Tuning a minibinder against a DUF424 domain-containing protein

The target was a DUF424 domain-containing protein: MWSLRCQTSNKTYLGNFMEVHIKIYETPGDVLIAVCDEDILGKKFFFNDVIFEVKESFYKGERKNLEEIKPILERATILNLVGVETVKKCIEWGFIKKNNVIKVGKTVHARRRNRLFLLIKT

The starting design was a helical minibinder of 93 residues: MIKKKLKYFKKLIKILEESDNAIELEESLNFFWLVYKPEIKDDMKEIVKLLSKDEKKILKNLTLSSGGKEFKKFKKVFIKAIKKYIKELEKKQ

A model of the two together, with the target as the first chain:
């Protein structure tokens, strides 16, 4: 257990030097913020007989240290999150609940407010 | 306007056709929805009304964890309903 934390310690011991991509989509009624761990941008993950891609067109944004984004995320009305480190921090900060997390191969996806189901289930 | 709504629903069909899973679709529709939602909210209610009881169940049962088979069934049902609605809008034009 401790050795796994030490193996990722460059990110942890250096004050959470983990970088993320953060992209903000603003409209008059909503602020959508998409965040992914820097190291998984553009990667594909297999789960439930489908492939999920962390698409650059949706997730590629400004690079920021993960610890710096908390005040930015407070403005979101919609969150789309991909990556173990991003999702872990957002749970710790209270932006999402653990039961909103989906395992997607070796990574995780979480969201706050699912527009697809709101559109269909009305 | 009807012309603007037809453009929106044709774009929605294209997004549905190009998506291979529920997470991908949800992400694409967030982008689409941010631009078009106010214009199509009532139309979406009418589209759902075109569905049979069984078809409504297929749409309502989709989750972000749904597999490829369930997602393909959802796409077929949803696209069919949207196309039927487009045909109704075109008659009013």
């Amino acid at each position: 257990m401790w050795s796994l934390r030490c193996q990722t310690s460059n990110k942890t011991y250096l004050g959470n030097f983990m970088e993320v991509h953060i992209k903000i989509y603003e409209t008059p009624g909503d602020v959508l913020i998409a965040v992914c761990d820097e190291d998984i941008l553009g990667k594909k993950f297999f789960f439930n007989d489908v492939i999920f891609e962390v698409k650059e067109s949706f997730y590629k944004g400004e690079r920021k240290n993960l610890e710096e984004i908390k005040p930015i995320l407070e403005r979101a009305t919609i969150l789309n999150l991909v990556g173990v480190e991003t999702v872990k921090k957002c749970i710790e900060w209270g932006f999402i609940k653990k039961n909103n997390v989906i395992k997607v191969g070796k990574t995780v996806h979480a969201r706050r407010r699912n527009r697809l189901f709101l559109l269909i289930k009305t | 306007m009807i012309k603007k709504k037809l453009k929106y629903f044709k774009k929605l069909i294209k997004i549905l056709e190009e998506s291979d899973n529920a997470i991908e679709l949800e992400e694409s529709l967030n982008f689409f929805w941010l631009v078009y939602k106010p214009e199509i909210k009532d139309d979406m209610k009418e589209i759902v009304k075109l569905l049979s009881k069984d078809e409504k169940k297929i749409l309502k049962n989709l989750t972000l964890s749904s597999g490829g088979k369930e997602f393909k069934k959802f796409k077929k049902v949803f696209i069919k309903a949207i196309k039927k609605y487009i045909k109704e809008l075109e008659k009013k034009q």

The site spanned target strands carrying Phe47, Phe52, Asn80 and Arg111, a short helix with Phe58 and Tyr59, and a greasy helix running from Arg115 to Lys121. The binder laid its second helix across the strands, while its later helices gathered around the target's Leu119 and Ile120. Every structure and binding outcome here came from computation rather than experiment.

With W33Y, the first candidate, predicted binding held steady. Tyrosine lay against the target's Arg115 and Leu119 just as the binder's Trp33 had, so the smaller ring seemed to do the same job. The starting design stayed.

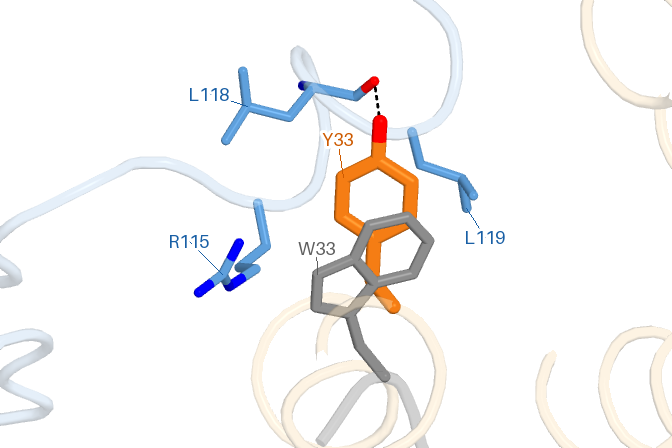
W33Y beside target Arg115 and Leu119, with the old side chain in gray, the new one in orange and target residues in blue. In every panel, a dashed line is a polar contact in that particular model; only those that persist from model to model count as bonds in the text.

The call for E27Y with L62Y was a steep drop in predicted binding. The binder's Glu27 had nestled among target Phe52, Phe58 and Tyr59, hydrogen bonding to Tyr59 and His109, while its Leu62 only grazed the target helix. A bulky ring might not have fitted Glu27's niche, but the candidate could not be placed reliably, and either mutation could have been responsible.

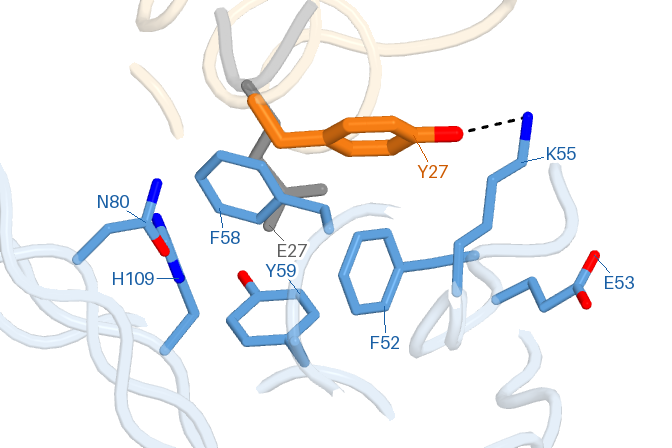
E27Y among target Phe52, Phe58, Tyr59 and His109.

The I23D, E27D and L34W variant was predicted to lose much of its affinity. The binder's Ile23 had sat against target Phe47, Phe52 and His109, a costly place to bury a charge. The other mutations shortened Glu27 and enlarged Leu34, which rested on the target's strands. No trustworthy complex emerged to separate these effects.

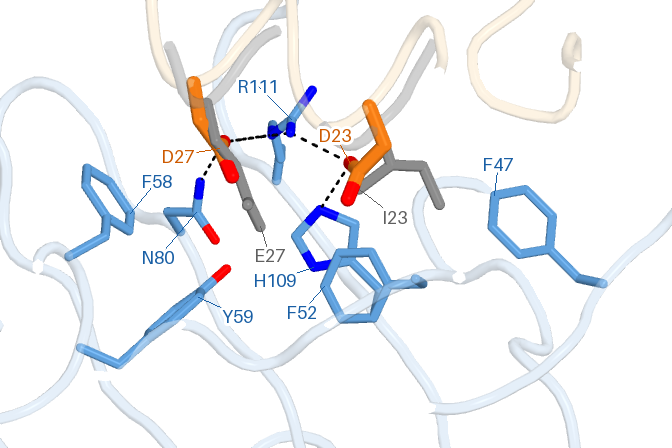
I23D and E27D near target Phe47, Phe52, Tyr59 and His109.

With N30D and K60R, predicted binding improved. The binder's Asp30 kept the asparagine's hydrogen bond to target Asn80 and added a salt bridge to Arg111. Arg60 only brushed target Lys121, where the lysine's backbone had made a hydrogen bond. The new charge pair was a plausible explanation, though neither mutation was tested alone. Both entered the best design so far.

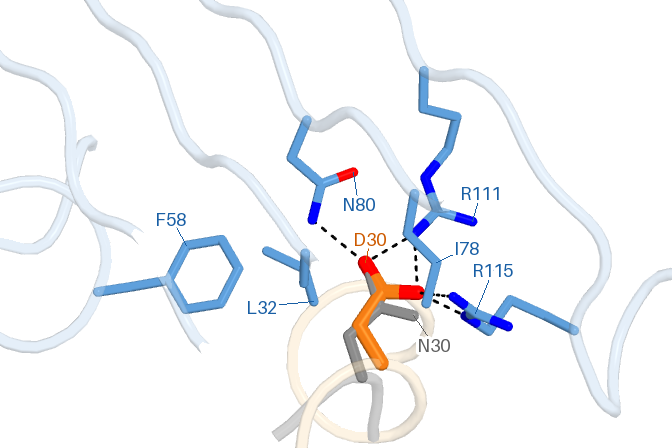
N30D beside target Leu32, Asn80 and Arg111.

For E26S, the call was that predicted binding went up. The binder's Glu26 had leaned on target Arg111 and Arg115, forming a salt bridge with Arg111, whereas serine made only light contact. Giving up a salt bridge may have helped because the binder's Asp30, one turn away, already served that arginine, and neighboring acids repel. Ser26 was carried forward.

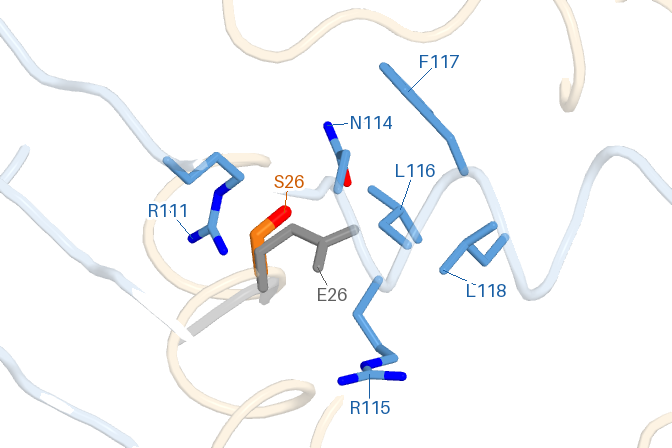
E26S near target Arg111, Arg115 and Leu116.

The E24Q and G67Y variant was expected to shed a great deal of affinity. Glutamine removed the charge that had paired the binder's Glu24 with target Lys55, and tyrosine put a large ring into a binder loop skimming target Asn48 and Val50. The model could not settle on a complex, leaving the cause open.

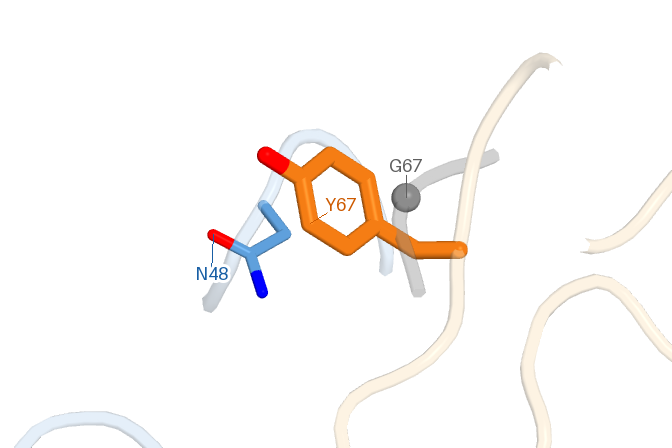
G67Y beside target Asn48.

With L29E, F31A and L34F, predicted binding weakened sharply. The binder's Leu29 had covered target Leu116 and Leu119, but glutamate left them for Tyr25. Ala31 lost the phenylalanine's contact with Tyr25, while Phe34 kept most of the leucine's neighbors. The binder's Asp30 also lost its hydrogen bond to target Asn80. Stripping hydrophobic cover from this helix probably contributed.

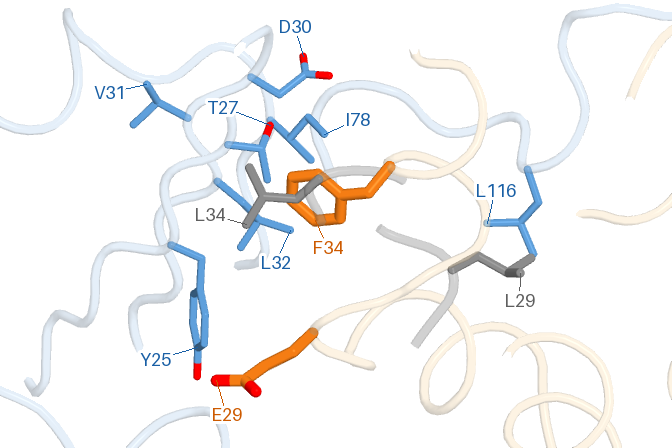
L29E and L34F near target Tyr25, Thr27, Leu32 and Leu116.

The call on I23F, L29Y and S65V was that predicted binding fell heavily. Larger rings replaced the binder's Ile23 and Leu29, both already against hydrophobic target surfaces, and a branched side chain replaced Ser65, whose backbone had bonded to target Asn48. Crowding was conceivable, but there was no dependable structure to show it.

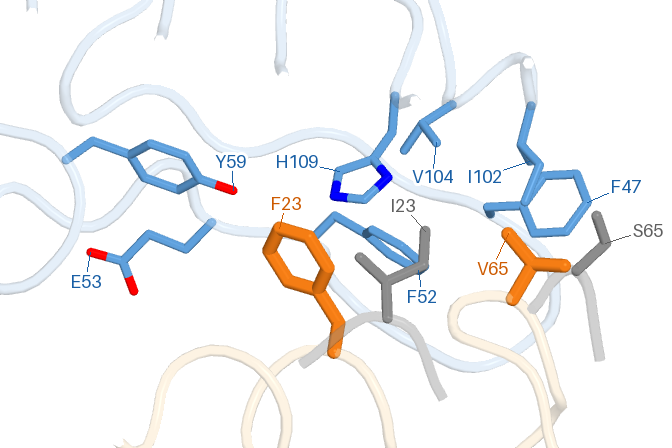
I23F and S65V near target Phe47, Phe52, Ile102 and His109.

The A22L, R60K and G67E variant was predicted to give up much of its affinity. All three binder positions had touched the target only lightly, at Leu116, Lys121 and the Asn48 loop respectively. The old contacts did not explain the loss, and the new arrangement was uncertain.

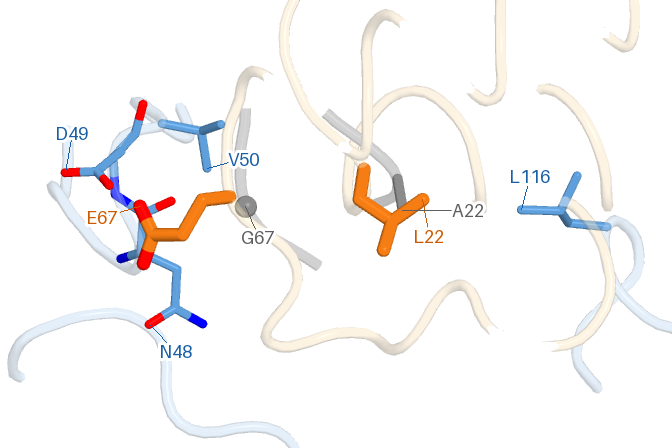
A22L and G67E, laid onto the earlier design's pose, near target Leu116, Asn48 and Asp49.

With N21D, A22G and L62K, modelled binding weakened greatly. The binder's Asn21 had rested on target Val50 and hydrogen bonded to the backbone of Ile51. Aspartate cannot donate such a bond, glycine tends to loosen a helix, and lysine put a charge near target Leu116 and Phe117. Any of these might have mattered, as no convincing pose was found.

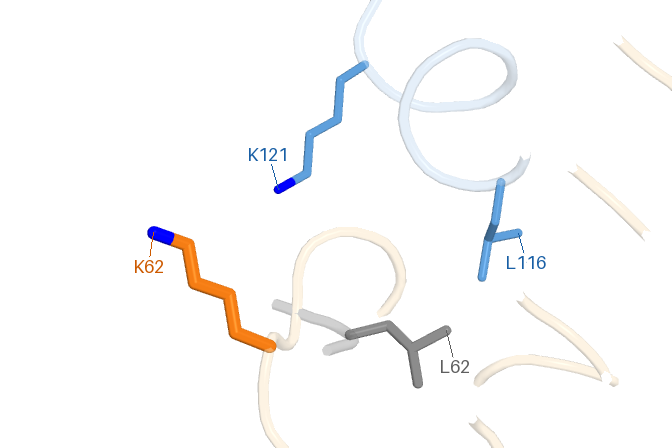
L62K, laid onto the earlier design's pose, near target Leu116 and Lys121.

For L59H with S65G, the computed call was far weaker binding. The binder's Leu59 had pressed against target Ile120, whereas histidine moved to Leu119 and bonded to its backbone. Gly65 kept the backbone bond to target Asn48, but the binder's Lys37 lost its bonds to Thr27 and Pro28. Poorer cover of Ile120 or a floppier loop could have been the cost.

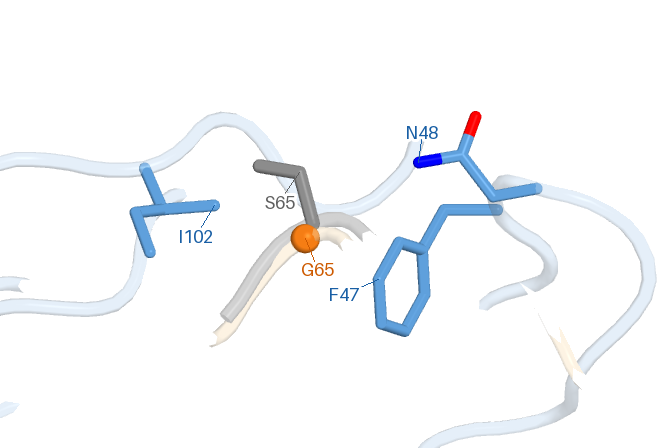
S65G near target Phe47, Asn48 and Ile102.

The G68S variant was predicted to lose a large share of its affinity. The binder's Gly68 had made a backbone-to-backbone hydrogen bond with target Asn48. Serine bonded to Asp49 instead, and the distant binder Lys37 again let go of Thr27 and Pro28. Even a small side chain at the start of the fifth helix may have shifted how the binder sat.

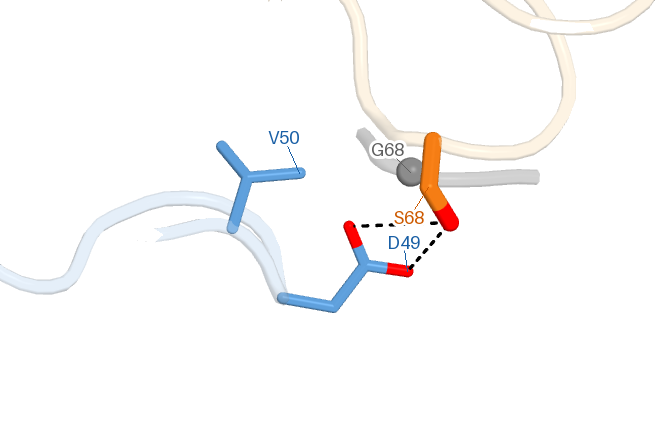
G68S beside target Asp49 and Val50.

With F31E, V48F and L62P, predicted binding dropped a long way. Glutamate replaced the binder ring that had lain on target Tyr25, phenylalanine added bulk near Ile120, and proline constrained the loop near Phe117. The pose was too uncertain to single out one mutation.

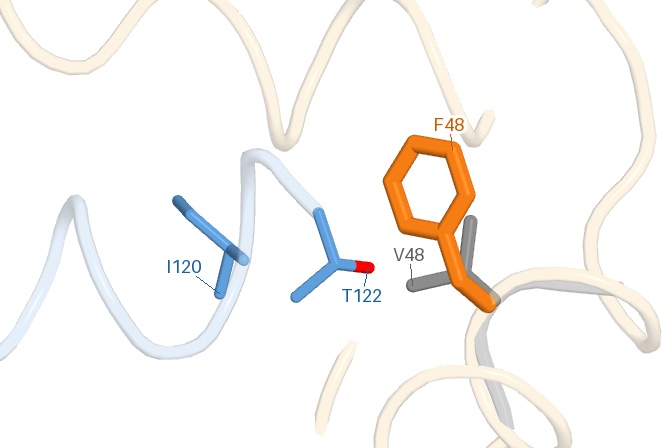
V48F, laid onto the earlier design's pose, near target Ile120 and Thr122.

The call for E27D, W33F and F78L was that predicted binding went down. The binder's shorter Asp27 left target Phe52, kept Tyr59 and picked up Asn80 and Arg111. Phe33 stayed against target Arg115 and added Leu119, but Leu78 no longer reached Ile120. The new polar contacts may not have repaid the lost packing.

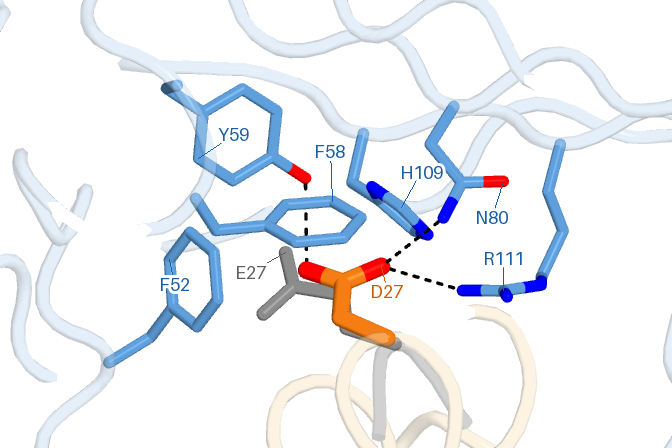
E27D among target Phe52, Tyr59, Asn80 and Arg111.

The W33Y, I40L and V48K variant was predicted to gain affinity. The binder's Val48 had hardly reached target Ile120, but lysine hydrogen bonded to the backbone of Leu119, Ile120 and Thr122. A positive charge suits the exposed carbonyls at a helix end. Tyr33 bonded to target Arg115 and added contact with Ile78 and Leu116, while Leu40 remained peripheral. W33Y alone had been neutral in the starting design, which made Lys48 an attractive but unproven explanation. All three joined the best design so far.

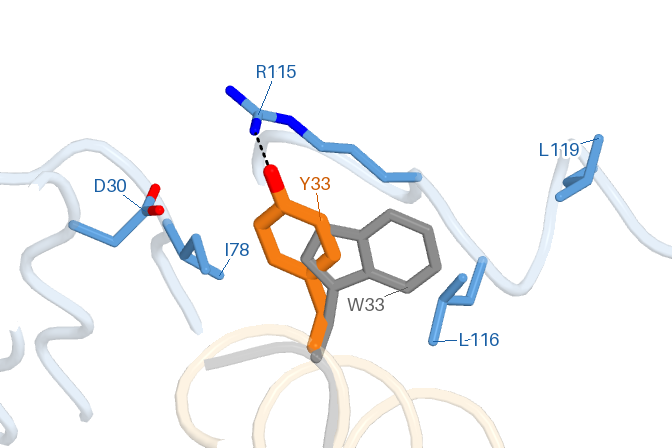
W33Y near target Ile78, Arg115 and Leu116.

With Y8F and L62F, predicted binding weakened. Binder position 8 stayed clear of the target. Phe62 kept the leucine's backbone bond to target Lys121 but lost its contact with Phe117, and the binder's Ser26 slipped from Arg111 and Phe117. The ring may have fitted less well, though an effect of Y8F on the fold could not be excluded.

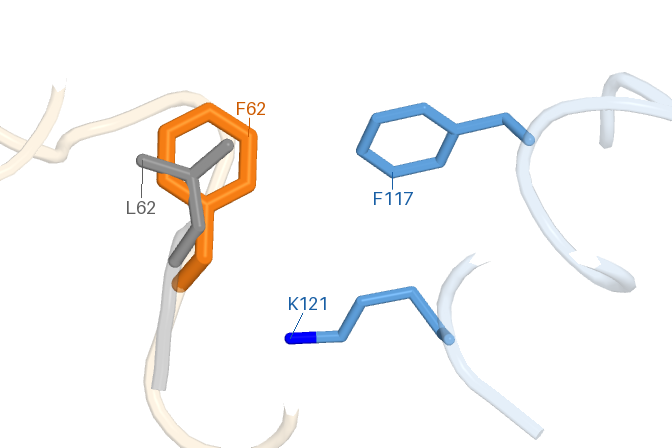
L62F beside target Phe117 and Lys121.

For E24H, the call was lower predicted binding. The binder's histidine touched target Phe52, Glu53 and Lys55 and bonded to the Glu53 backbone, but the glutamate's salt bridge to Lys55 was gone. The charge pair appeared to be worth more than the broader contact.

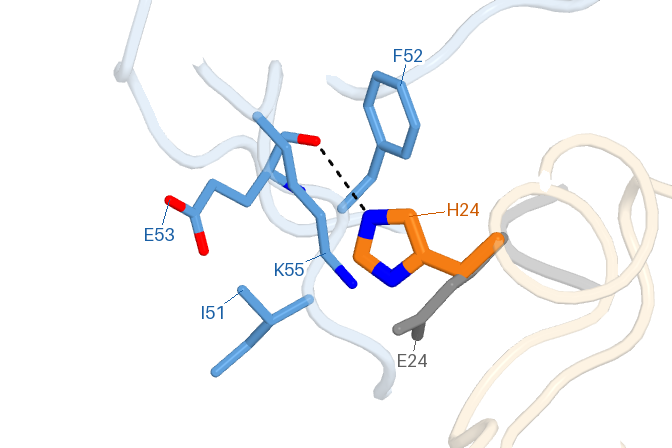
E24H near target Phe52, Glu53 and Lys55.

The G67T variant was expected to keep the affinity of the best design so far. Like the binder's glycine, threonine only skimmed target Asn48, Asp49 and Val50. The earlier losses involving this position therefore did not reflect a strict need for glycine. The mutation was not kept.

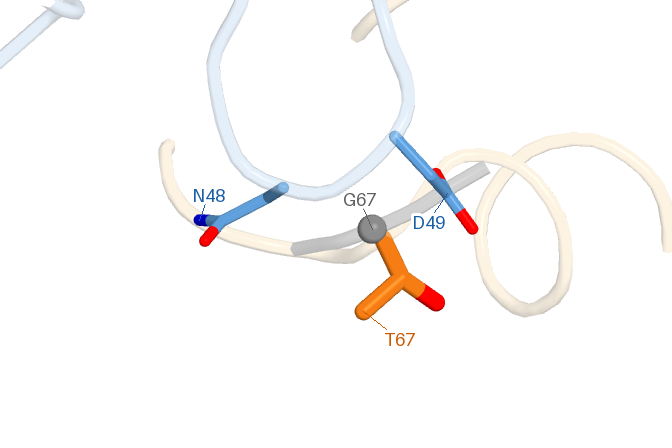
G67T beside target Asn48 and Asp49.

With L59F, predicted binding held steady. The binder's Leu59 had by then only grazed target Ile120 and Lys121. Phenylalanine settled against Ile120 and made a backbone bond to Lys121, while the binder's Ser26 lost a bond to Arg111. The changes may have offset each other, and leucine stayed.

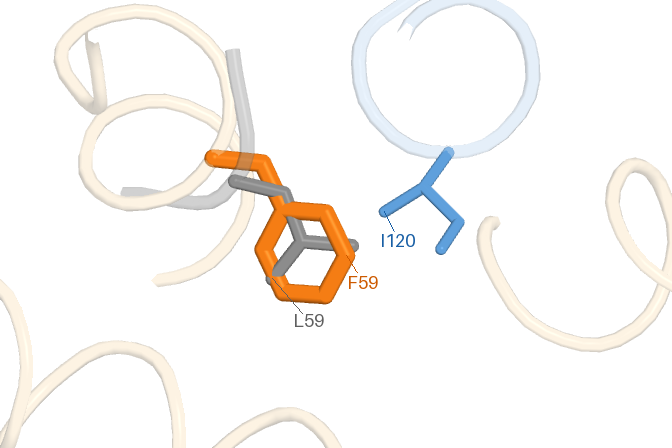
L59F beside target Ile120.

The best design overall carried E26S, N30D, W33Y, I40L, V48K and K60R. It had a confidently modelled interface and was predicted to bind far better than the starting design.

Its sequence was: MIKKKLKYFKKLIKILEESDNAIELSESLDFFYLVYKPELKDDMKEIKKLLSKDEKKILRNLTLSSGGKEFKKFKKVFIKAIKKYIKELEKKQ

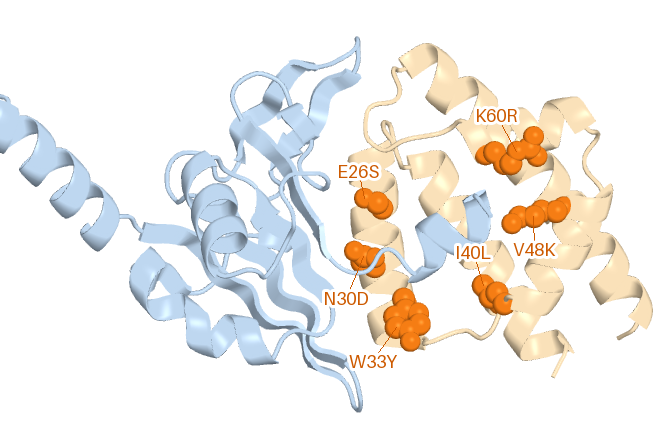
The final complex, with the target in pale blue, the binder in pale orange and the side chains that differ from the start as orange spheres.

The predictions favored a binder whose second helix mixed hydrophobic packing with well-placed acids. Binder Ile23 met target Phe47 and Phe52, Leu29 covered Leu116 and Phe117, and Phe31 and Leu34 lay against Tyr25. Among the acids, binder Glu24 paired with target Lys55, Glu27 reached Tyr59 and His109, and Asp30 engaged Asn80 and Arg111, with a small serine preferred over another acid at position 26.

Around the target's last helix, the favored binder had an aromatic residue at 33 against Arg115, leucines at 62 and 64 against Phe117, Phe74 and Phe78 against Ile120, and Lys48 at the exposed backbone. Binder positions 59 and 67 tolerated phenylalanine and threonine respectively.

The clearest things to avoid, each predicted to weaken binding on its own, were serine in place of the binder's Gly68 and histidine in place of its Glu24. Putting charges or larger rings at the binder's hydrophobic contacts, or changing the length of Glu27, also fared poorly in the predictions, though those warnings rested on combined mutations.